# A minibinder across the strands, helix and loops of a DUF6883 protein

The surface this binder covers, on a DUF6883 domain-containing protein from Candidatus Nitrospira nitrosa, has a floor of strands with many hydrophobic side chains. Beside it lie a largely charged helical stretch and loops bearing aromatic rings.

Target sequence: MKLPAETVISVEKLVRYLLVPQLRWDKSSFLRQAGYELNNAVHHLRDLREQILPLDVALLERNQFGQYYEIRGALTGPNGNILSVRTIWMTEHLSGITKFITLIPDSRRAL

Starting minibinder, 80 residues: MIFSKEEAFDIYNEFFEEVRERYPDVSELAYYGIQNLFFDLLEDKDSFSKERLRRIFRKLSSVFPDDEALQELAERLLNQ

Structure prediction before any mutation:
Amino acid sequence: MKLPAETVISVEKLVRYLLVPQLRWDKSSFLRQAGYELNNAVHHLRDLREQILPLDVALLERNQFGQYYEIRGALTGPNGNILSVRTIWMTEHLSGITKFITLIPDSRRAL
Amino acid sequence: MIFSKEEAFDIYNEFFEEVRERYPDVSELAYYGIQNLFFDLLEDKDSFSKERLRRIFRKLSSVFPDDEALQELAERLLNQ
């Protein structure tokens, strides 16, 4: 099973959350290993859409917000380094829109 | 007082660190859904009044059974 090609990936979430250093649950240092920074957030969005979104999903739980999905995969960044990622997606119950939620390092996959 | 989006996220992170201690049985996926709701309630704005953030945190608190205690927590964090 695959997610829709028109799945929403918010550039705002990339610039405001994933690529910004944070005290806790910081994603930016992991993403920087592959060359992702604030100044190339559009490249990050394109890489998620082209490299991760087309992969097969694993069905996760459903809750009050929507149906969740996981895509595990390899994300090759602008510097050529490869990150092993778990990406989380959700189809909202109210809107029916499928959205990118977050990504997490996937330490279980060797690349 | 006016909060930046970065400050709003810092307050959100502190808020949910304490919420996780109070509700340890809530799944990680539920917390991701709450984060998505937080992003939606921020809209495309770059700055927020204290009253706007109070309303946002009231909506986030309403997901939980003991929302009055969580609203008091949010109020303390907004007044730091």

All structures and outcomes here are computed predictions, untested by experiment.

The binder's second helix lies across the target's Tyr68, Ile88 and Ile101, while its first helix runs past the target's Arg16, Arg24 and Trp25. Each trial changes the template, meaning the best binder so far.

## The first helix and the start of the second

Trial 1 changes glutamate 17 to tyrosine and leucine 29 to valine, and the modelled interaction stays about the same. Tyr17, in the binder's first helix, trades a salt bridge with the target's Arg24 for packing against both Arg24 and Trp25. Val29, in the second helix, shifts its backbone hydrogen bond from the target's Tyr68 to Asn63. These exchanges may cancel, and the template stands.

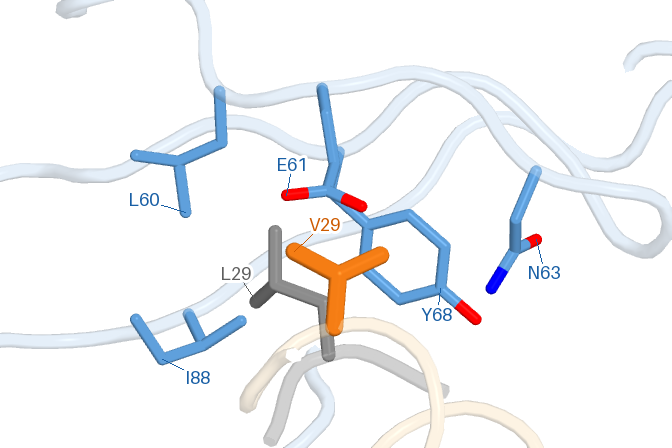
Leucine 29 to valine, with the old side chain gray, the new one orange and target residues, including Leu60, Asn63 and Tyr68, blue. Here and below, any dashes link polar atoms that lie close in one sampled model; the text follows the consensus of the predictions, so the two can differ.

In trial 2, glutamate 17 to aspartate and leucine 29 to tyrosine make the modelled interaction stronger. Asp17 only grazes the target's Arg24, whose salt bridge passes to the binder's Glu21. Tyr29 still rests on the target's Leu60, Glu61 and Tyr68, now with backbone hydrogen bonds to both Asn63 and Tyr68. The ring may seat the helix better, although neither change is tested alone. Both enter the template.

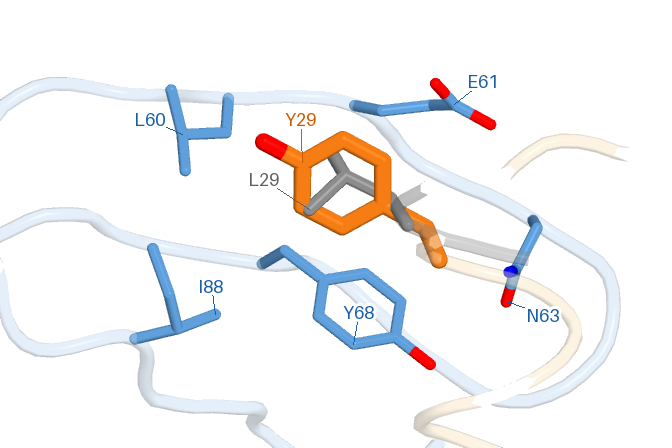
Leucine 29 to tyrosine, beside the target's Leu60, Glu61, Asn63 and Tyr68.

## Along the second helix

With isoleucine 34 to alanine and aspartate 40 to asparagine, trial 3 leaves the modelled interaction essentially level. Ala34 gives up most contact with the target's Phe65. Asn40 hydrogen-bonds to the target's Glu92 and Lys99, replacing a like-charge encounter with the former and a salt bridge with the latter. Removing a repulsion and an attraction together may yield little, and neither change is kept.

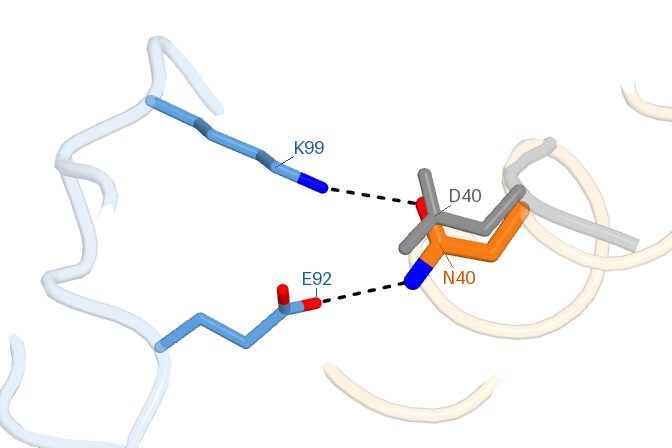
Aspartate 40 to asparagine, with the target's Glu92 and Lys99.

Trial 4 combines aspartate 17 to asparagine, isoleucine 34 to alanine, glutamine 35 to glutamate and arginine 52 to glutamate. The modelled interaction gets weaker, so the set is dropped. Glu35 turns a hydrogen bond with the target's Lys13 into a salt bridge but stops packing against the target's Tyr17. Asn17 and Ala34 make only glancing contacts, and position 52 makes no lasting ones. The new charge pair seems not to repay what is lost.

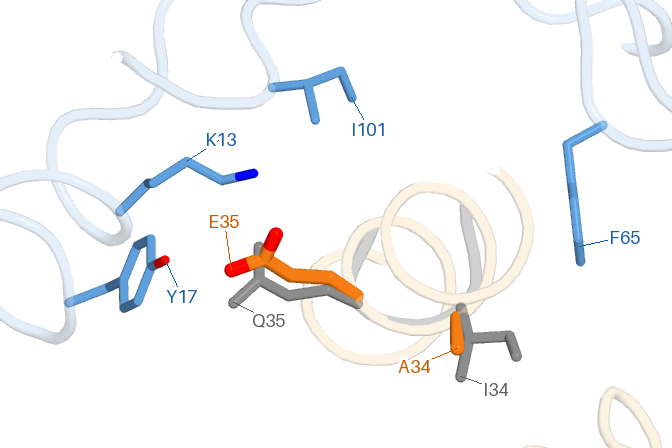
Glutamine 35 to glutamate and isoleucine 34 to alanine, with the target's Lys13, Tyr17 and Phe65.

Trial 5 changes only tyrosine 32 to arginine, and the modelled interaction becomes far weaker. Tyr32 nestles among the target's Tyr68, Ile88, Ile101 and Thr102, whereas the variant cannot be placed reliably. A flexible, charged chain is probably a poor substitute for a ring on this mostly nonpolar patch. The tyrosine stays.

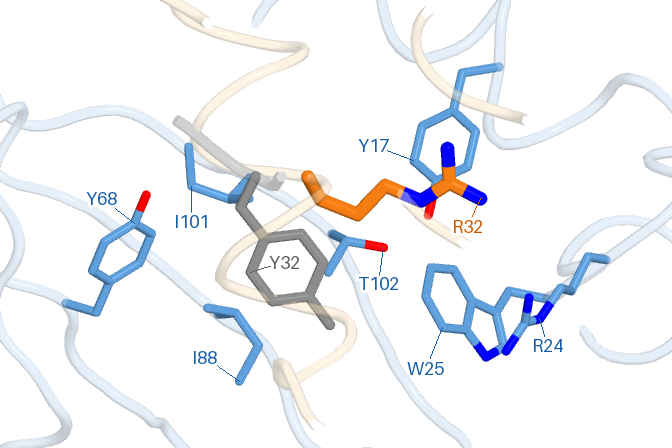
Tyrosine 32 to arginine, among the target's Tyr68, Ile88, Ile101 and Thr102.

## The target's helical edge and the adjoining strands

Asparagine 13 to phenylalanine, alone in trial 6, strengthens the modelled interaction. Asn13 merely brushes the target's Gln22, but Phe13 reaches from the first helix to lie against both Gln22 and the target's Tyr17. The ring plausibly buries surface that the small amide leaves open, and it joins the template.

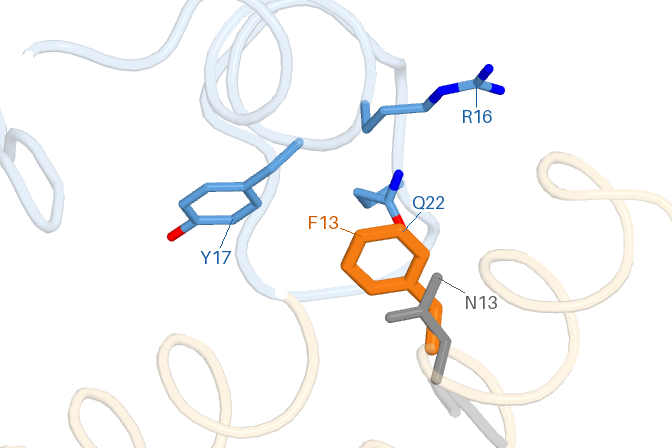
Asparagine 13 to phenylalanine, beside the target's Arg16, Tyr17 and Gln22.

Trial 7 brings glutamate 6 to isoleucine, alanine 30 to arginine and aspartate 40 to serine; the modelled interaction is much weaker. In the template, Glu6 lightly touches the target's Arg16, Ala30 skims its Asn63 and Phe65, and Asp40 pairs with its Lys99. Losing two acids and adding a base may ill suit this surface's positive charges, but no dependable structure shows how. All three are discarded.

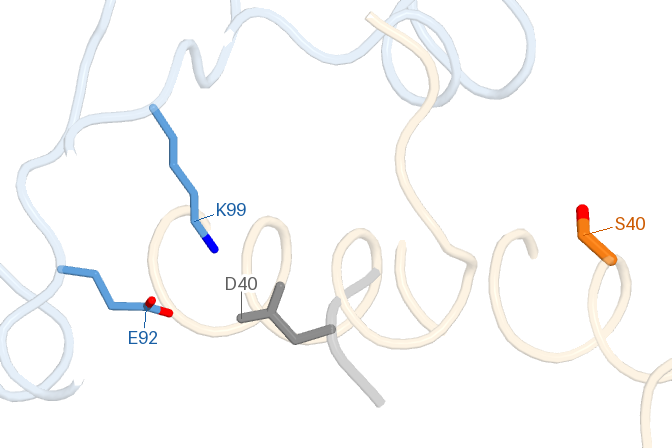
Aspartate 40 to serine near the target's Glu92 and Lys99, with the variant laid onto the template's pose.

Trial 8 changes arginine 20 to tyrosine, tyrosine 29 to valine and leucine 37 to tyrosine, which weakens the modelled interaction greatly. The new rings find partners, Tyr20 on the target's Arg24 and Trp25, and Tyr37 on its Phe65. However, Val29 lacks both backbone hydrogen bonds, Tyr32 loses the target's Tyr68 and Ile88, and Phe13 loses its Gln22. Peripheral contacts appear to come at the expense of central ones, and the template is retained.

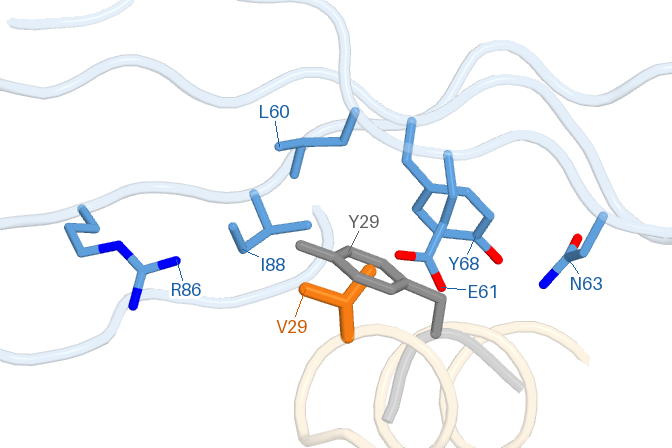
Tyrosine 29 to valine, with the target's Leu60, Glu61, Asn63 and Tyr68.

Phenylalanine 9 to histidine, tyrosine 32 to histidine and glycine 33 to alanine make the modelled interaction far weaker in trial 9. The template's Phe9 leans on the target's Arg16, Tyr32 covers the strands, and Gly33 makes a backbone hydrogen bond to the target's Tyr68. Smaller, more polar rings or the added methyl group could spoil this fit. The variant has no trustworthy placement and is set aside.

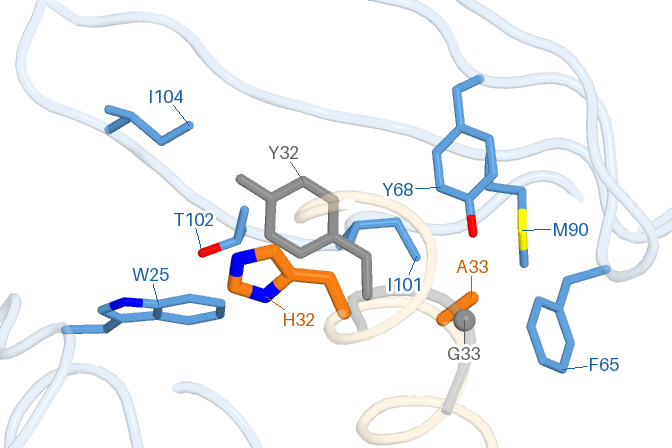
Tyrosine 32 to histidine and glycine 33 to alanine, near the target's Phe65, Tyr68 and Ile101.

## Around the target's loops

Trial 10 changes alanine 30 to leucine, isoleucine 34 to alanine, glutamate 43 to lysine and serine 61 to alanine. The modelled interaction gets stronger, and all four carry forward. Leu30 skims the target's Asn63, Gln64 and Phe65, Ala34 largely withdraws from Phe65, and binder positions 43 and 61 have no steady partner on the target before or after. The contacts do not explain the gain.

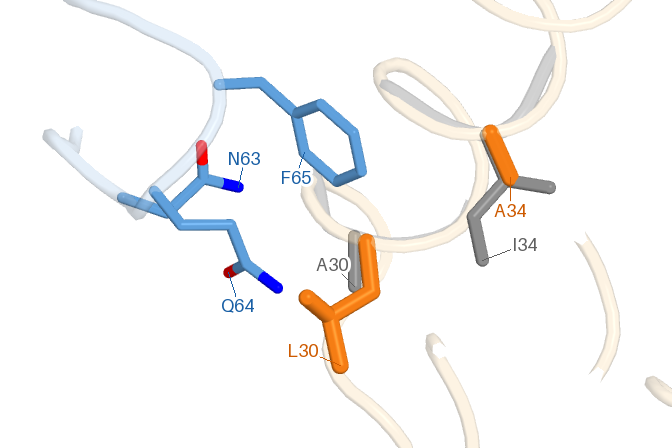
Alanine 30 to leucine and isoleucine 34 to alanine, beside the target's Asn63, Gln64 and Phe65.

In trial 11, glutamate 21 to aspartate and serine 47 to glutamate leave the modelled interaction much weaker. The template's Glu21 forms a salt bridge with the target's Arg24, while Ser47 has no lasting target contact. The variant's position is too uncertain to reveal a cause, and the pair is rejected.

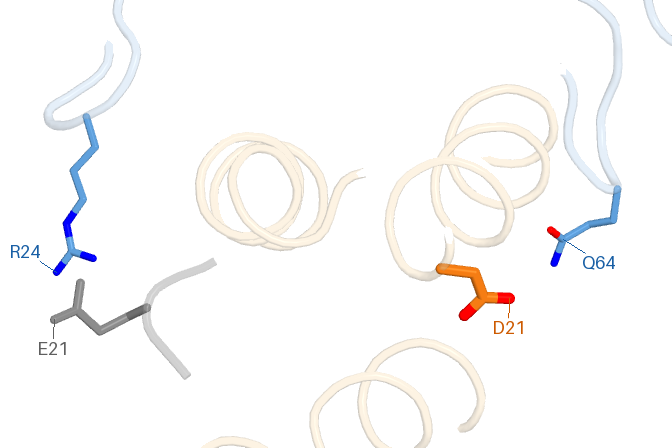
Glutamate 21 to aspartate with the target's Arg24 and Gln64, the variant laid onto the template's pose.

Trial 12 introduces leucine 30 to proline, glycine 33 to tryptophan, glutamine 35 to tryptophan and valine 63 to methionine, and the modelled interaction weakens sharply. No reliable complex emerges. Bulky rings may crowd the places where Gly33 meets the target's Tyr68 and Gln35 meets its Lys13 and Tyr17. Proline could also distort the helix, and methionine could disturb Val63's contact with the target's Phe65. None is kept.

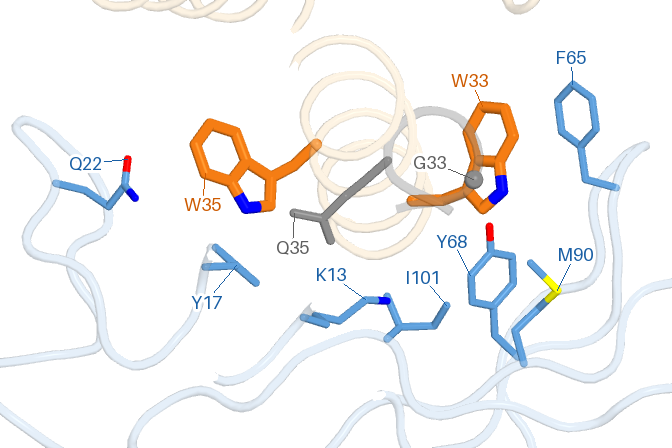
Glycine 33 to tryptophan and glutamine 35 to tryptophan, with the target's Lys13, Tyr17, Phe65 and Tyr68.

## The charged side of the first helix

With lysine 5 to glutamate, glutamate 6 to glutamine, aspartate 17 to glutamate and tyrosine 29 to phenylalanine, trial 13 gives a far weaker modelled interaction. Lys5 pairs with the target's Glu12, so reversing its charge could create repulsion. The other changes affect contacts with the target's Arg16, Trp25 and strands, and without a dependable structure the cause stays open. The template stands.

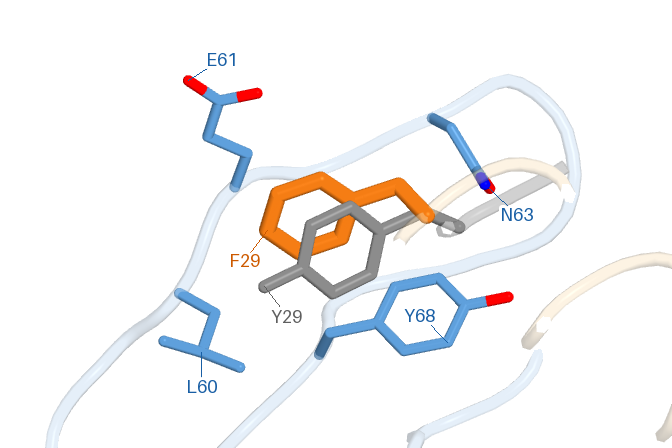
Tyrosine 29 to phenylalanine, beside the target's Leu60, Glu61, Asn63 and Tyr68.

Trial 14 isolates aspartate 17 to asparagine, and the modelled interaction holds about steady. Either side chain rests against the target's Trp25, suggesting that the charge matters little here. Asp17 remains.

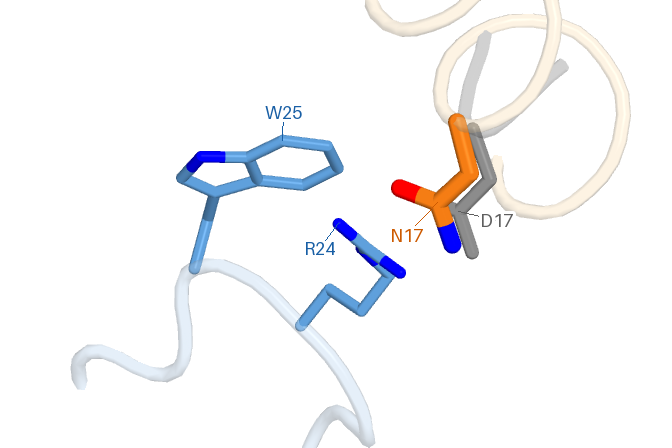
Aspartate 17 to asparagine, with the target's Arg24 and Trp25.

Glutamate 6 to aspartate, glycine 33 to glutamate and valine 63 to isoleucine weaken the modelled interaction greatly in trial 15. Asp6 gains a salt bridge with the target's Arg16, and Glu33 touches its Phe65 and hydrogen-bonds to its Tyr68. Yet Ile63 loses Phe65, Tyr29 loses both backbone hydrogen bonds, and the binder's Asn36 leaves the target's Met90. A side chain at position 33 may displace the second helix. The set is discarded.

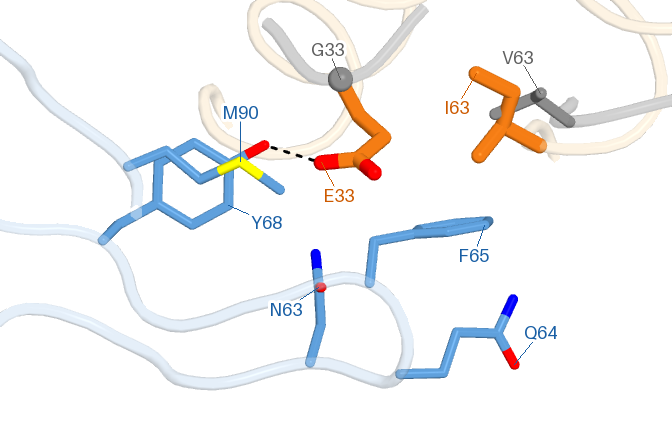
Glycine 33 to glutamate and valine 63 to isoleucine, near the target's Asn63, Phe65, Tyr68 and Met90.

Trial 16 changes glutamate 6 to aspartate, glutamate 21 to aspartate and aspartate 44 to glycine; the modelled interaction grows stronger, and all three are adopted. Asp6 turns a faint contact with the target's Arg16 into a salt bridge, Asp21 preserves the bridge to its Arg24, and binder loop position 44 still has no steady contact. Each new aspartate also occurs in a much weaker variant (trials 11 and 15), so a group's outcome is no verdict on each member.

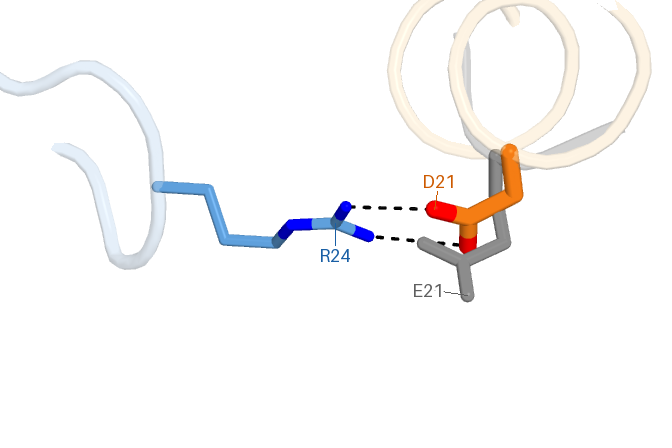
Glutamate 21 to aspartate, beside the target's Arg24.

## The second helix and its flanks

In trial 17, glycine 33 to methionine and alanine 34 to glutamate make the modelled interaction much weaker. The template's small residues sit by the target's Tyr68 and Phe65, where added bulk or charge may be hard to accommodate. The variant cannot be positioned with confidence and is dropped.

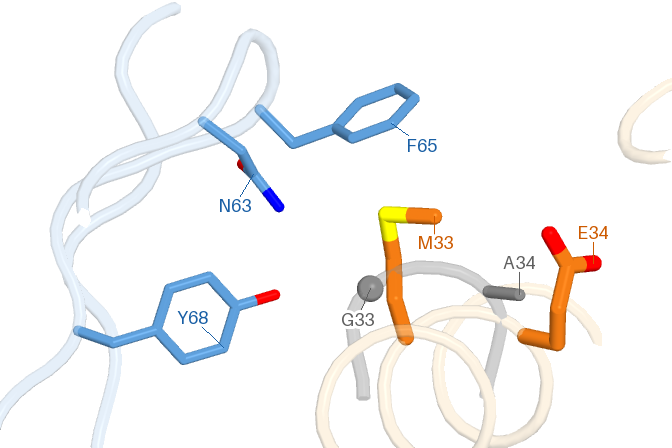
Glycine 33 to methionine and alanine 34 to glutamate, with the target's Asn63, Phe65 and Tyr68.

Trial 18 combines arginine 20 to methionine, serine 27 to glycine and phenylalanine 39 to isoleucine, and the modelled interaction is far weaker. In the template, Arg20 lies on the target's Trp25, Ser27 hydrogen-bonds to its Glu61, and Phe39 spans its Glu12, Lys13 and Arg16. Three supports may be lost at once, though the variant's placement is unresolved. The template is kept.

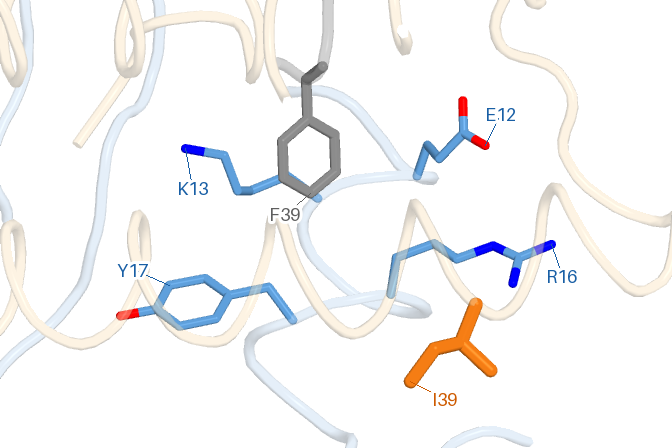
Phenylalanine 39 to isoleucine near the target's Glu12, Lys13, Arg16 and Tyr17, with the variant laid onto the template's pose.

## The whole interface

The best design comes from trial 16 and includes the changes of trials 2, 6 and 10. Its interface is confidently predicted, and its modelled interaction is far stronger than the starting design's.

Final sequence: MIFSKDEAFDIYFEFFDEVRDRYPDVSEYLYYGAQNLFFDLLKGKDSFSKERLRRIFRKLASVFPDDEALQELAERLLNQ

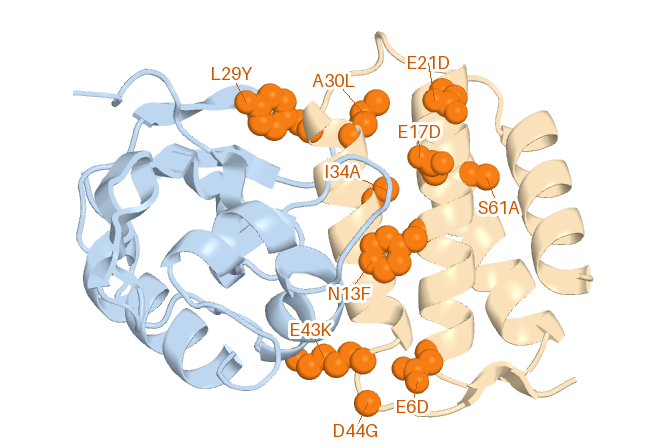
The final complex, with the target pale blue, the binder pale orange and side chains that differ from the start as orange spheres.

The predictions favor a second helix lying close to the target's strands, with tyrosine at binder position 32 on the hydrophobic floor, and tyrosine at 29 and glycine at 33 making backbone hydrogen bonds. They favor an aromatic ring at position 13 against the target's Tyr17, with the binder's Phe9 and Phe39 covering the same helical edge.

Around this core, the favored design matches charges: its Lys5 meets the target's Glu12, and its acids at 6, 21 and 40 meet the target's Arg16, Arg24 and Lys99. Its amides at 35 and 36 supply both packing and hydrogen bonds, while position 17 tolerates several side chains.

The predictions argue against arginine at binder position 32 and against gaining edge contacts while losing those of Tyr29 and Tyr32. They also caution against any side chain at position 33, since every such variant has a far weaker modelled interaction, although each carries other changes too.